# A minibinder against a Solimonas HPF/RaiA family ribosome-associated protein

Target, the Solimonas HPF/RaiA protein (possibly one domain of it): MLQPLQMTFRNLEPSPALETRIRKFAERIDRFYGAIVGCRVVVDRQNGGASPQGLYRASVDLRLPGASIASTRSRGGQHAHEDPYVAVRNAFDAITRLLESHARRQRRPASRRIAAA

Starting binder, 68 residues: SQEERDLARAAEVARDHLGFKRPRVEMIGDNEVKVTNLDDLTQKYVVILDHEGDPDTINAIIIPYEPQ

The predicted pose of the binder on its target:
Amino acid sequence: MLQPLQMTFRNLEPSPALETRIRKFAERIDRFYGAIVGCRVVVDRQNGGASPQGLYRASVDLRLPGASIASTRSRGGQHAHEDPYVAVRNAFDAITRLLESHARRQRRPASRRIAAA
Amino acid sequence: SQEERDLARAAEVARDHLGFKRPRVEMIGDNEVKVTNLDDLTQKYVVILDHEGDPDTINAIIIPYEPQ
């Protein structure tokens, strides 16, 4: 990536293991897609009602040349995860799907032309 | 309705990601929303929403709007 990966942790103490997991996800995406300008990850702990551990959401923003890709919390959403590692994985899975979709929009893959039925 | 949800989600993306204080949103495709900054009409984007995955997360591709 052209800019360093940015991580923000809100209402939780970051752990080296969680930071390592986020960095590995970002590195994998960067190697595969090659044109990422920047990546920002926010891990947010919120009140989970009766849950003493709380609930976690992760947001990932990618900045590309001429585009941005975002996986962000819905204000109307009612679901967060008790495990911050799962929240991070889910956010990066969504970003990977969006990045693949964006790459297809910029190129006409040969398989798409052949399989246009 | 899904259209109302897509419009609301695109407005939320415009405020949170693009920093628009007053976004205008309009559907221009099945999952594509044109977003205009009412405080600077030269700033127009298409927000492409992904309906797969976690319904509690807004997943979007944001690209500049290209006039036809």

The site was an exposed target strand (Ala67 to Arg73), the loop after it, and a neighbouring helix carrying Arg97, Leu98 and Arg105. The binder's strand 4 paired with that strand backbone to backbone. Its preceding loop lay near target His79, and its helix 1 faced target Arg75.

Nothing was measured in a lab: the structures and the effect of every mutation were computed. Each variant was made from and compared with the reference, meaning the best design up to that point.

## Helix 1 and the end of strand 4

Asp16Glu lengthened a binder helix residue that formed a salt bridge with target Arg75. The variant scored level with the reference. Glu16 only grazed Arg75, and the bridge from binder Glu52 to target Arg97 also vanished, so neither pairing seemed essential.

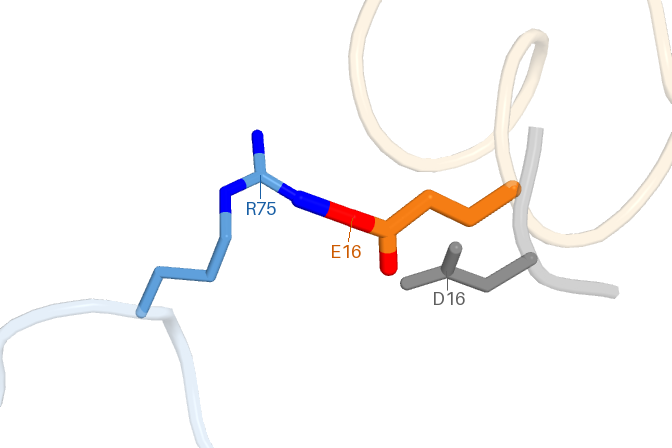
Asp16Glu beside target Arg75, with the old side chain gray, the new one orange and target residues blue. Dashes in these pictures mark polar contacts in a single prediction; the text goes by what most predictions agree on, which may be fewer bonds.

Asp16Tyr came together with Ile62Val, in strand 4, where the isoleucine had paired with the backbone of target Ser68 and rested against that residue. This was a poorer predicted binder. It could not be placed reliably on the target, leaving no contacts to interpret and no way to divide the blame.

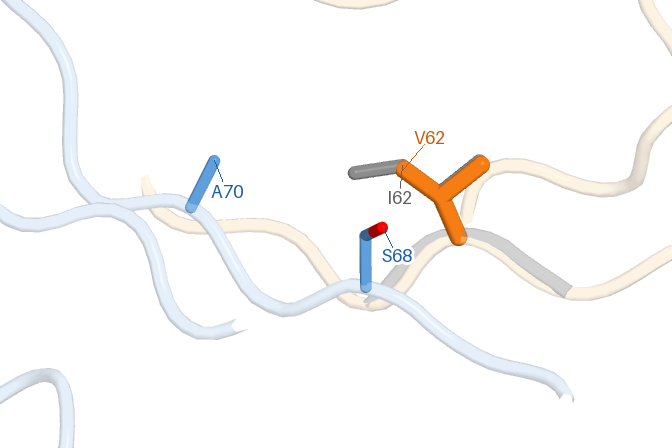
Ile62Val near target Ser68 and Ala70, with the variant laid onto the earlier design's pose.

Glu12Phe replaced a helix residue that lay against target Arg75 and hydrogen-bonded to its backbone. Predicted binding was essentially unchanged. The ring merely brushed target Thr72, Arg73 and Arg75, suggesting that the hydrogen bond was dispensable and that this polar patch offered an aromatic little.

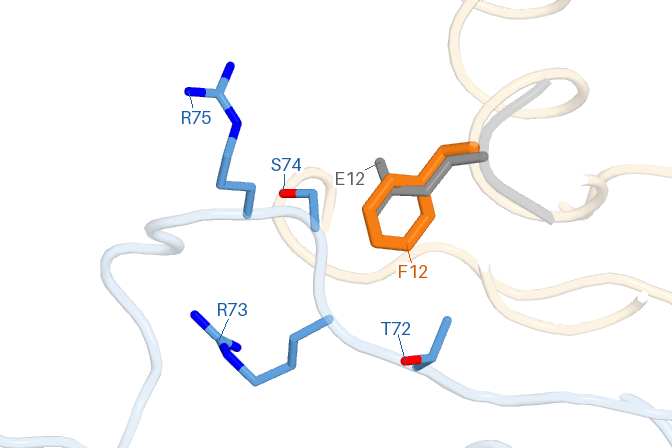
Glu12Phe with target Thr72, Arg73, Ser74 and Arg75.

Ile63Val trimmed the strand 4 residue that sat against target Ala67. It scored about the same. Valine kept that contact, so the extra carbon of isoleucine probably contributed little.

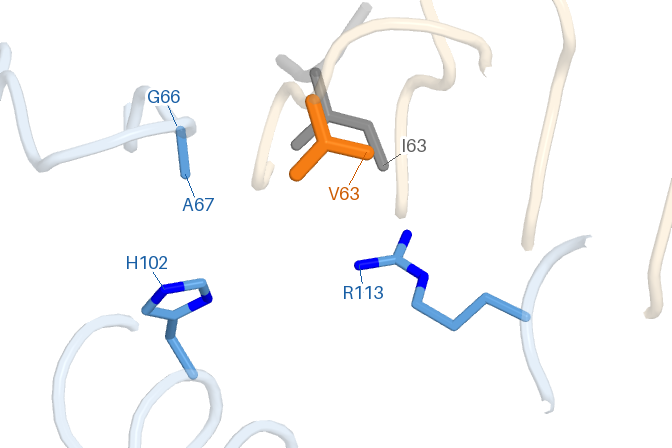
Ile63Val with target Gly66, Ala67, His102 and Arg113.

## The binder loop and the paired strands

Gly53Tyr added a side chain at a loop position that had been only just within reach of target Arg97. The variant tied with the reference. Tyrosine settled against Arg97, but binder Glu52 lost its bridge to that arginine and binder Arg15 came close to the like-charged target Arg75. Gains and losses may have cancelled.

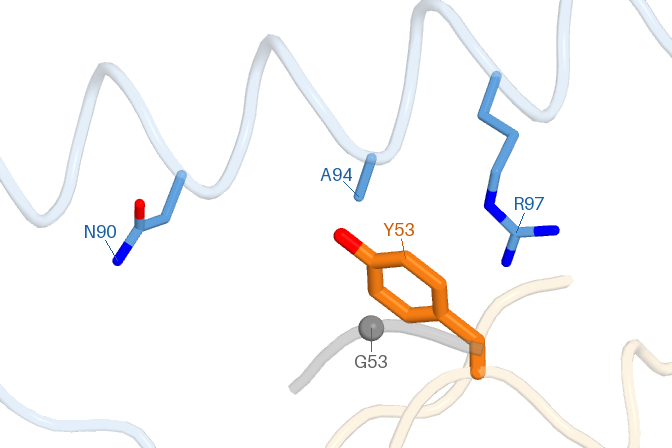
Gly53Tyr with target Asn90, Ala94 and Arg97.

Thr57Ile changed a strand 4 residue in faint contact with target Ser71, Thr72 and Ser74. It scored below the reference, and no dependable binding pose emerged. The threonine's weak contacts did not explain this, though a small polar residue may suit this junction of loop and strand.

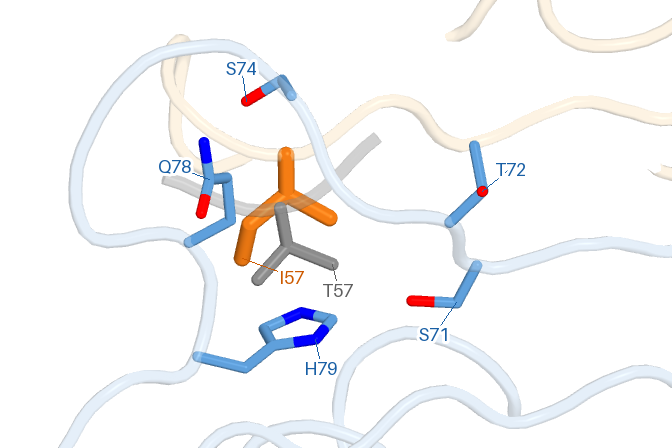
Thr57Ile with target Ser71, Thr72, Ser74, Gln78 and His79.

Ala60Phe and Ile63Asp were made together in strand 4. Ala60 had paired with the backbone of target Ala70, and Ile63 had leaned on target Ala67. The result was a far better predicted binder and became the reference. Phe60 kept the pairing and laid its ring on Ala70, while Asp63 formed a salt bridge with target Arg105. An alanine leaves room for a large neighbour, so the ring plausibly helped, but neither mutation was tested alone.

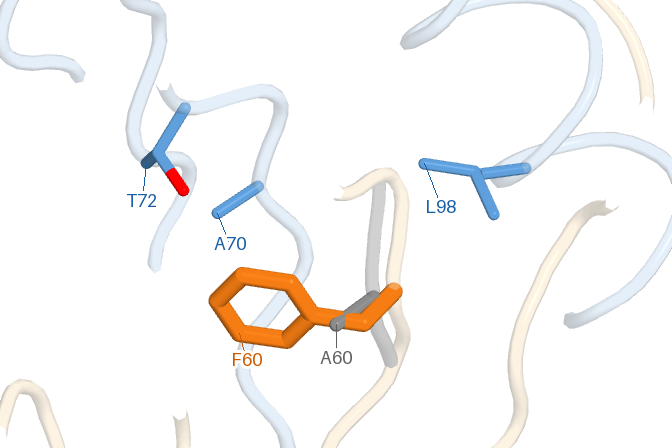
Ala60Phe with target Ala70, Thr72 and Leu98.

Asp63Thr then removed the acid that bridged to target Arg105. This variant scored above the reference and replaced it. Thr63 hardly reached target Gly66 and Ala67, so its contacts did not account for the gain, although threonine generally favors strands more than aspartate does. The bridge was evidently unnecessary, which pointed indirectly to Phe60 in the previous step.

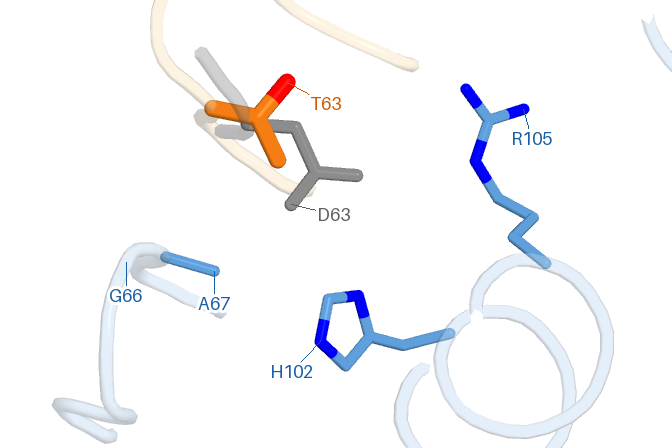
Asp63Thr with target Gly66, Ala67, His102 and Arg105.

## Around target His79 and Arg97

Asp54Glu extended a binder loop residue that touched and hydrogen-bonded to target His79. It was a better predicted binder, and Glu54 was carried forward with Phe60 and Thr63. The longer side chain still lay on His79 but now reached target His81 and Asn90, hydrogen-bonding to both. Binder Pro55 also settled on His79, and binder Asp56 gained a hydrogen bond to target Ser74. The added reach probably seated the whole loop more snugly.

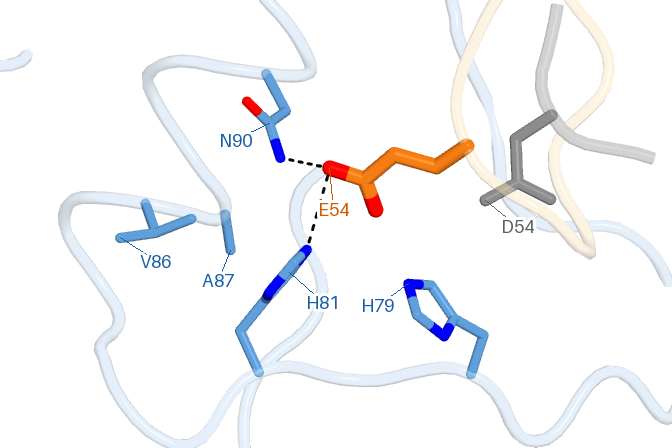
Asp54Glu with target His79, His81 and Asn90.

Gly53Trp put a large ring at the loop glycine, which still only skirted target Arg97. The variant scored below the reference. Tryptophan made no real contact, and binder Glu52 lost its bridge to Arg97. Tyrosine had caused the same loss without penalty, so the bridge alone was a weak explanation. Perhaps the ring was too large, or the loop had become less forgiving with Glu54 in place.

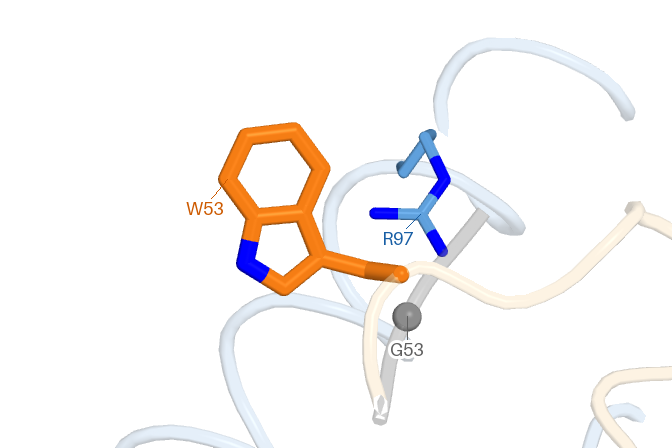
Gly53Trp beside target Arg97.

Asn59Asp charged a strand 4 residue that contacted and hydrogen-bonded to target Ser71. Predicted binding held steady, and the reference stayed. Asp59 kept those contacts, touched target Leu98 and added a salt bridge to target Arg97. The cost of partly burying a charge may have offset the bridge.

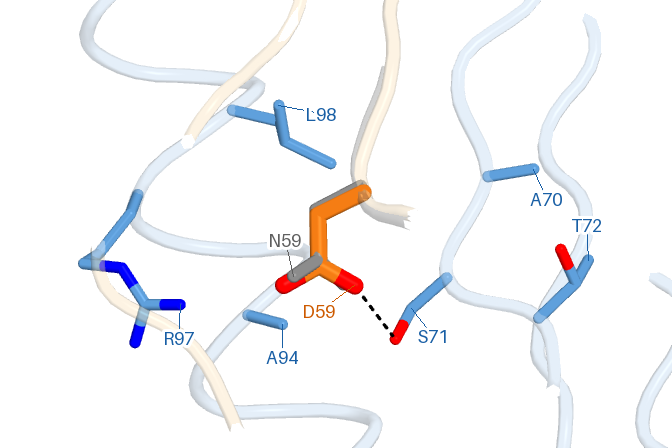
Asn59Asp with target Ser71, Arg97 and Leu98.

Pro55Asp replaced the loop proline resting on target His79. This made a poorer predicted binder. Asp55 found no lasting partner, and binder Glu54 no longer packed against target His81 and Asn90. Proline restricts the backbone, so it probably helped aim its neighbour as well as covering the histidine.

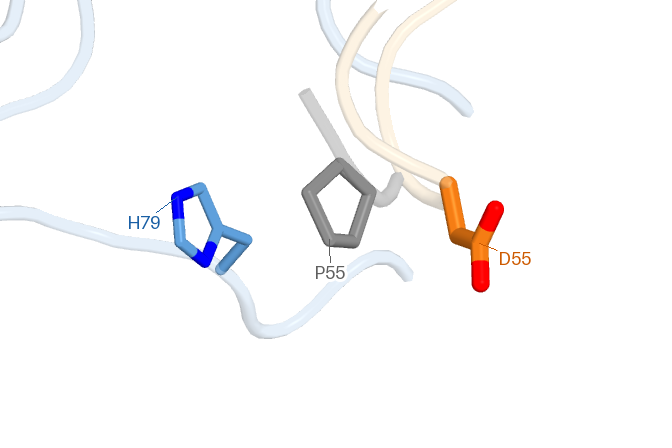
Pro55Asp beside target His79.

Glu54Asp was combined with Thr57Phe. The glutamate had spanned target His79, His81 and Asn90, while the threonine had lightly touched target Thr72, Arg73 and Ser74. The pair scored far below the reference. Phe57 lay against Thr72 and Arg73, but Asp54 scarcely reached His79, and binder Pro55 slipped off it. Undoing the earlier gain at position 54 likely explained part of the drop, and bulk at 57 may have added to it.

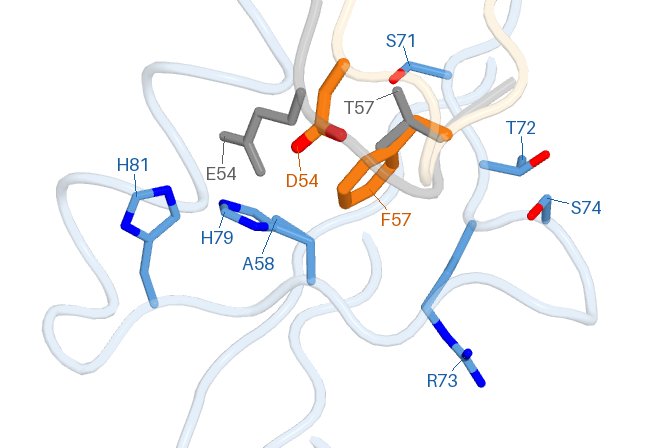
Thr57Phe and Glu54Asp with target Thr72, Arg73, His79 and His81.

## The strands and the contacts flanking them

Asp50Glu and Ile62Thr came as a pair. Asp50, in strand 3, had bridged to target Arg97 and touched target Leu98, and Ile62 had paired with the backbone of target Ser68. The variant scored on a par with the reference. Thr62 kept the pairing, which needs no particular side chain. Binder Glu50 and Glu52 both lacked bridges to Arg97, again suggesting that these mattered little.

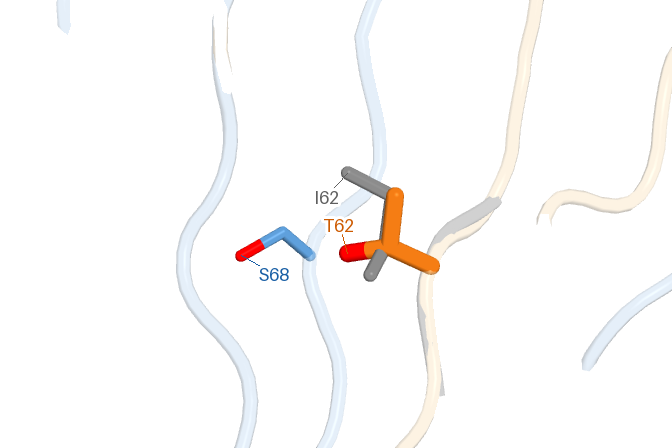
Ile62Thr beside target Ser68.

Asp56Tyr altered a loop residue that hydrogen-bonded to target Ser74 and the backbones of target Gln78 and His79, while nestling against Gly77 and His79. It was a poorer predicted binder. Tyrosine kept the backbone pairing with Ser74 and touched His79, but the other contacts went, and binder Glu54 lost hold of target His81. A short carboxylate is well suited to accepting hydrogen bonds from a loop's backbone, which the ring apparently could not mimic.

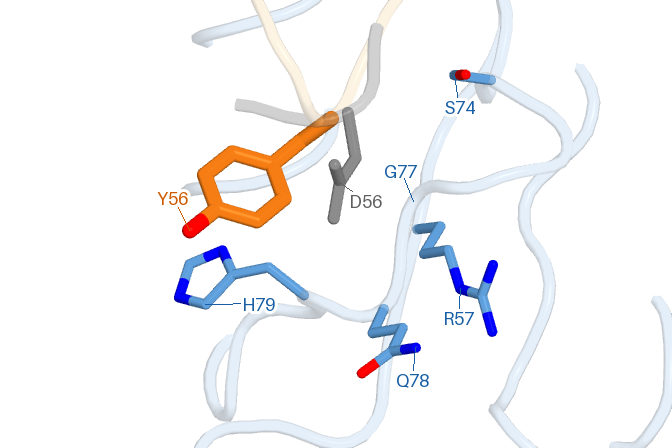
Asp56Tyr with target Ser74, Gly77, Gln78 and His79.

Glu12Asp shortened the helix residue that lay along target Ser74 and Arg75 and bonded to the arginine's backbone. The score hardly moved. Asp12 traded that hydrogen bond for a salt bridge with Arg75. Given the phenylalanine result, this position seemed broadly tolerant.

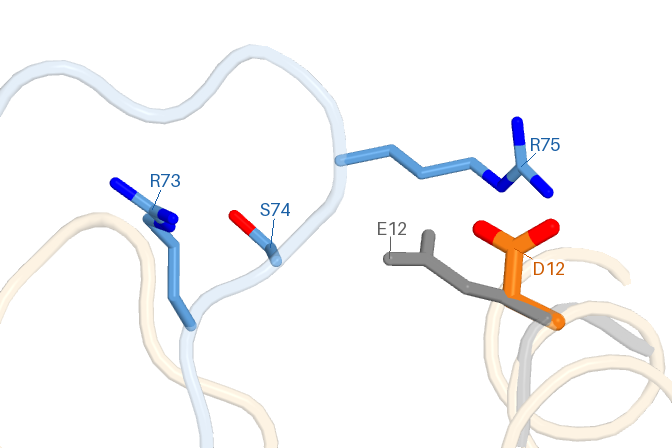
Glu12Asp with target Arg73, Ser74 and Arg75.

Phe60Tyr added a hydroxyl to the binder ring covering target Ala70. It was neither a better nor a poorer predicted binder. Backbone pairing and ring contact both persisted, and the hydroxyl appeared to add nothing.

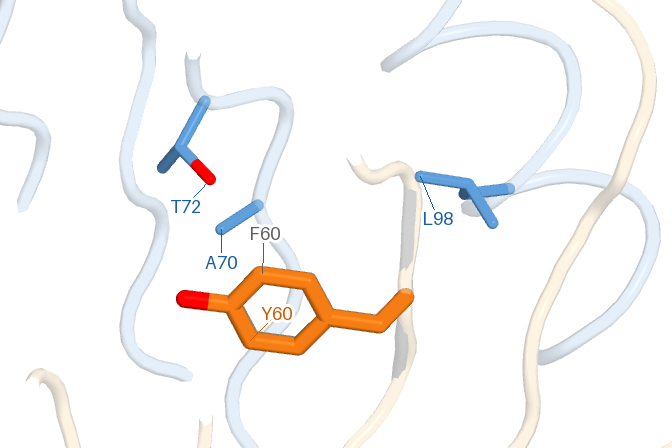
Phe60Tyr with target Ala70, Thr72 and Leu98.

Glu54Arg reversed the charge of the loop residue spanning target His79, His81 and Asn90. The variant scored far below the reference. Arg54 touched and hydrogen-bonded to His79 alone, and binder Pro55 lost its contact there. Length was evidently not enough: the spot seemed to need a hydrogen-bond acceptor at glutamate's reach, and arginine is a donor.

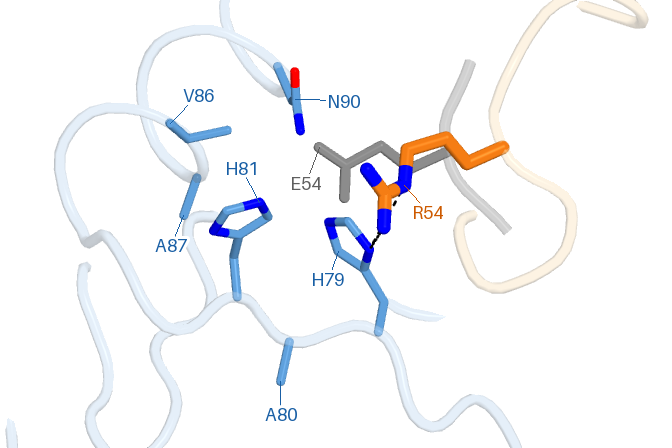
Glu54Arg with target His79, His81 and Asn90.

Pro55Thr put a neutral polar residue in place of the proline on target His79. It scored below the reference. Thr55 made no consistent contact, and binder Asp56 lost a hydrogen bond to target Ser74. Since aspartate had also cost something here, losing the proline ring was a likelier cause than charge.

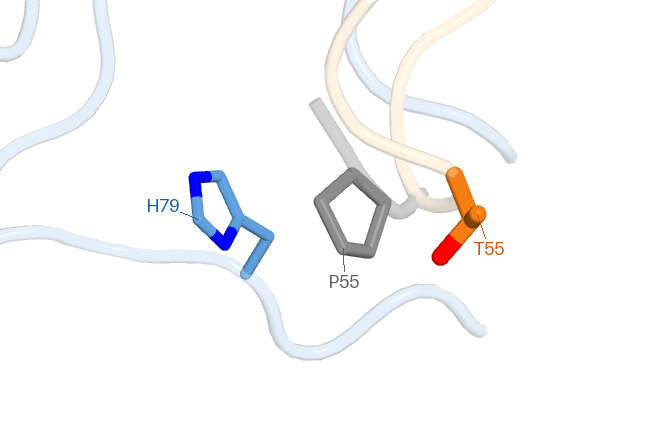
Pro55Thr beside target His79.

## What this target wants

The best design carried Asp54Glu, Ala60Phe and Ile63Thr. It scored far above the start, and its interface was predicted with confidence.

Final binder: SQEERDLARAAEVARDHLGFKRPRVEMIGDNEVKVTNLDDLTQKYVVILDHEGEPDTINFIITPYEPQ

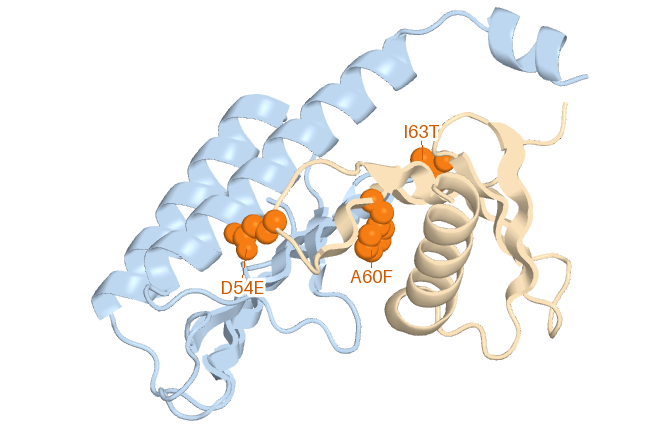
The whole final complex, with the target pale blue, the binder pale orange and side chains that differ from the start as orange spheres.

The predictions favored a binder strand whose residues 58, 60 and 62 paired with the backbones of target Thr72, Ala70 and Ser68. An aromatic at 60, either Phe or Tyr, suited the space over Ala70. Binder Ile61 packed against target Ile69, Leu98 and His102, though it was never varied. Position 59 accepted Asn or Asp against target Ser71, and 63 did better with Thr than Asp.

The binder loop was the most selective part. The predictions favored Glu54 reaching target His81 and Asn90, Pro55 resting on target His79, and Asp56 bonding to the target loop's backbone. They argued against Arg or Asp at 54, replacing Pro55, Tyr at 56, Trp at 53, and probably any larger hydrophobic residue at 57.

Salt bridges to the target's arginines often came and went with little change in predicted binding. Backbone pairing, cover for Ala70 and a well-fitted loop around His79 appeared to count for more.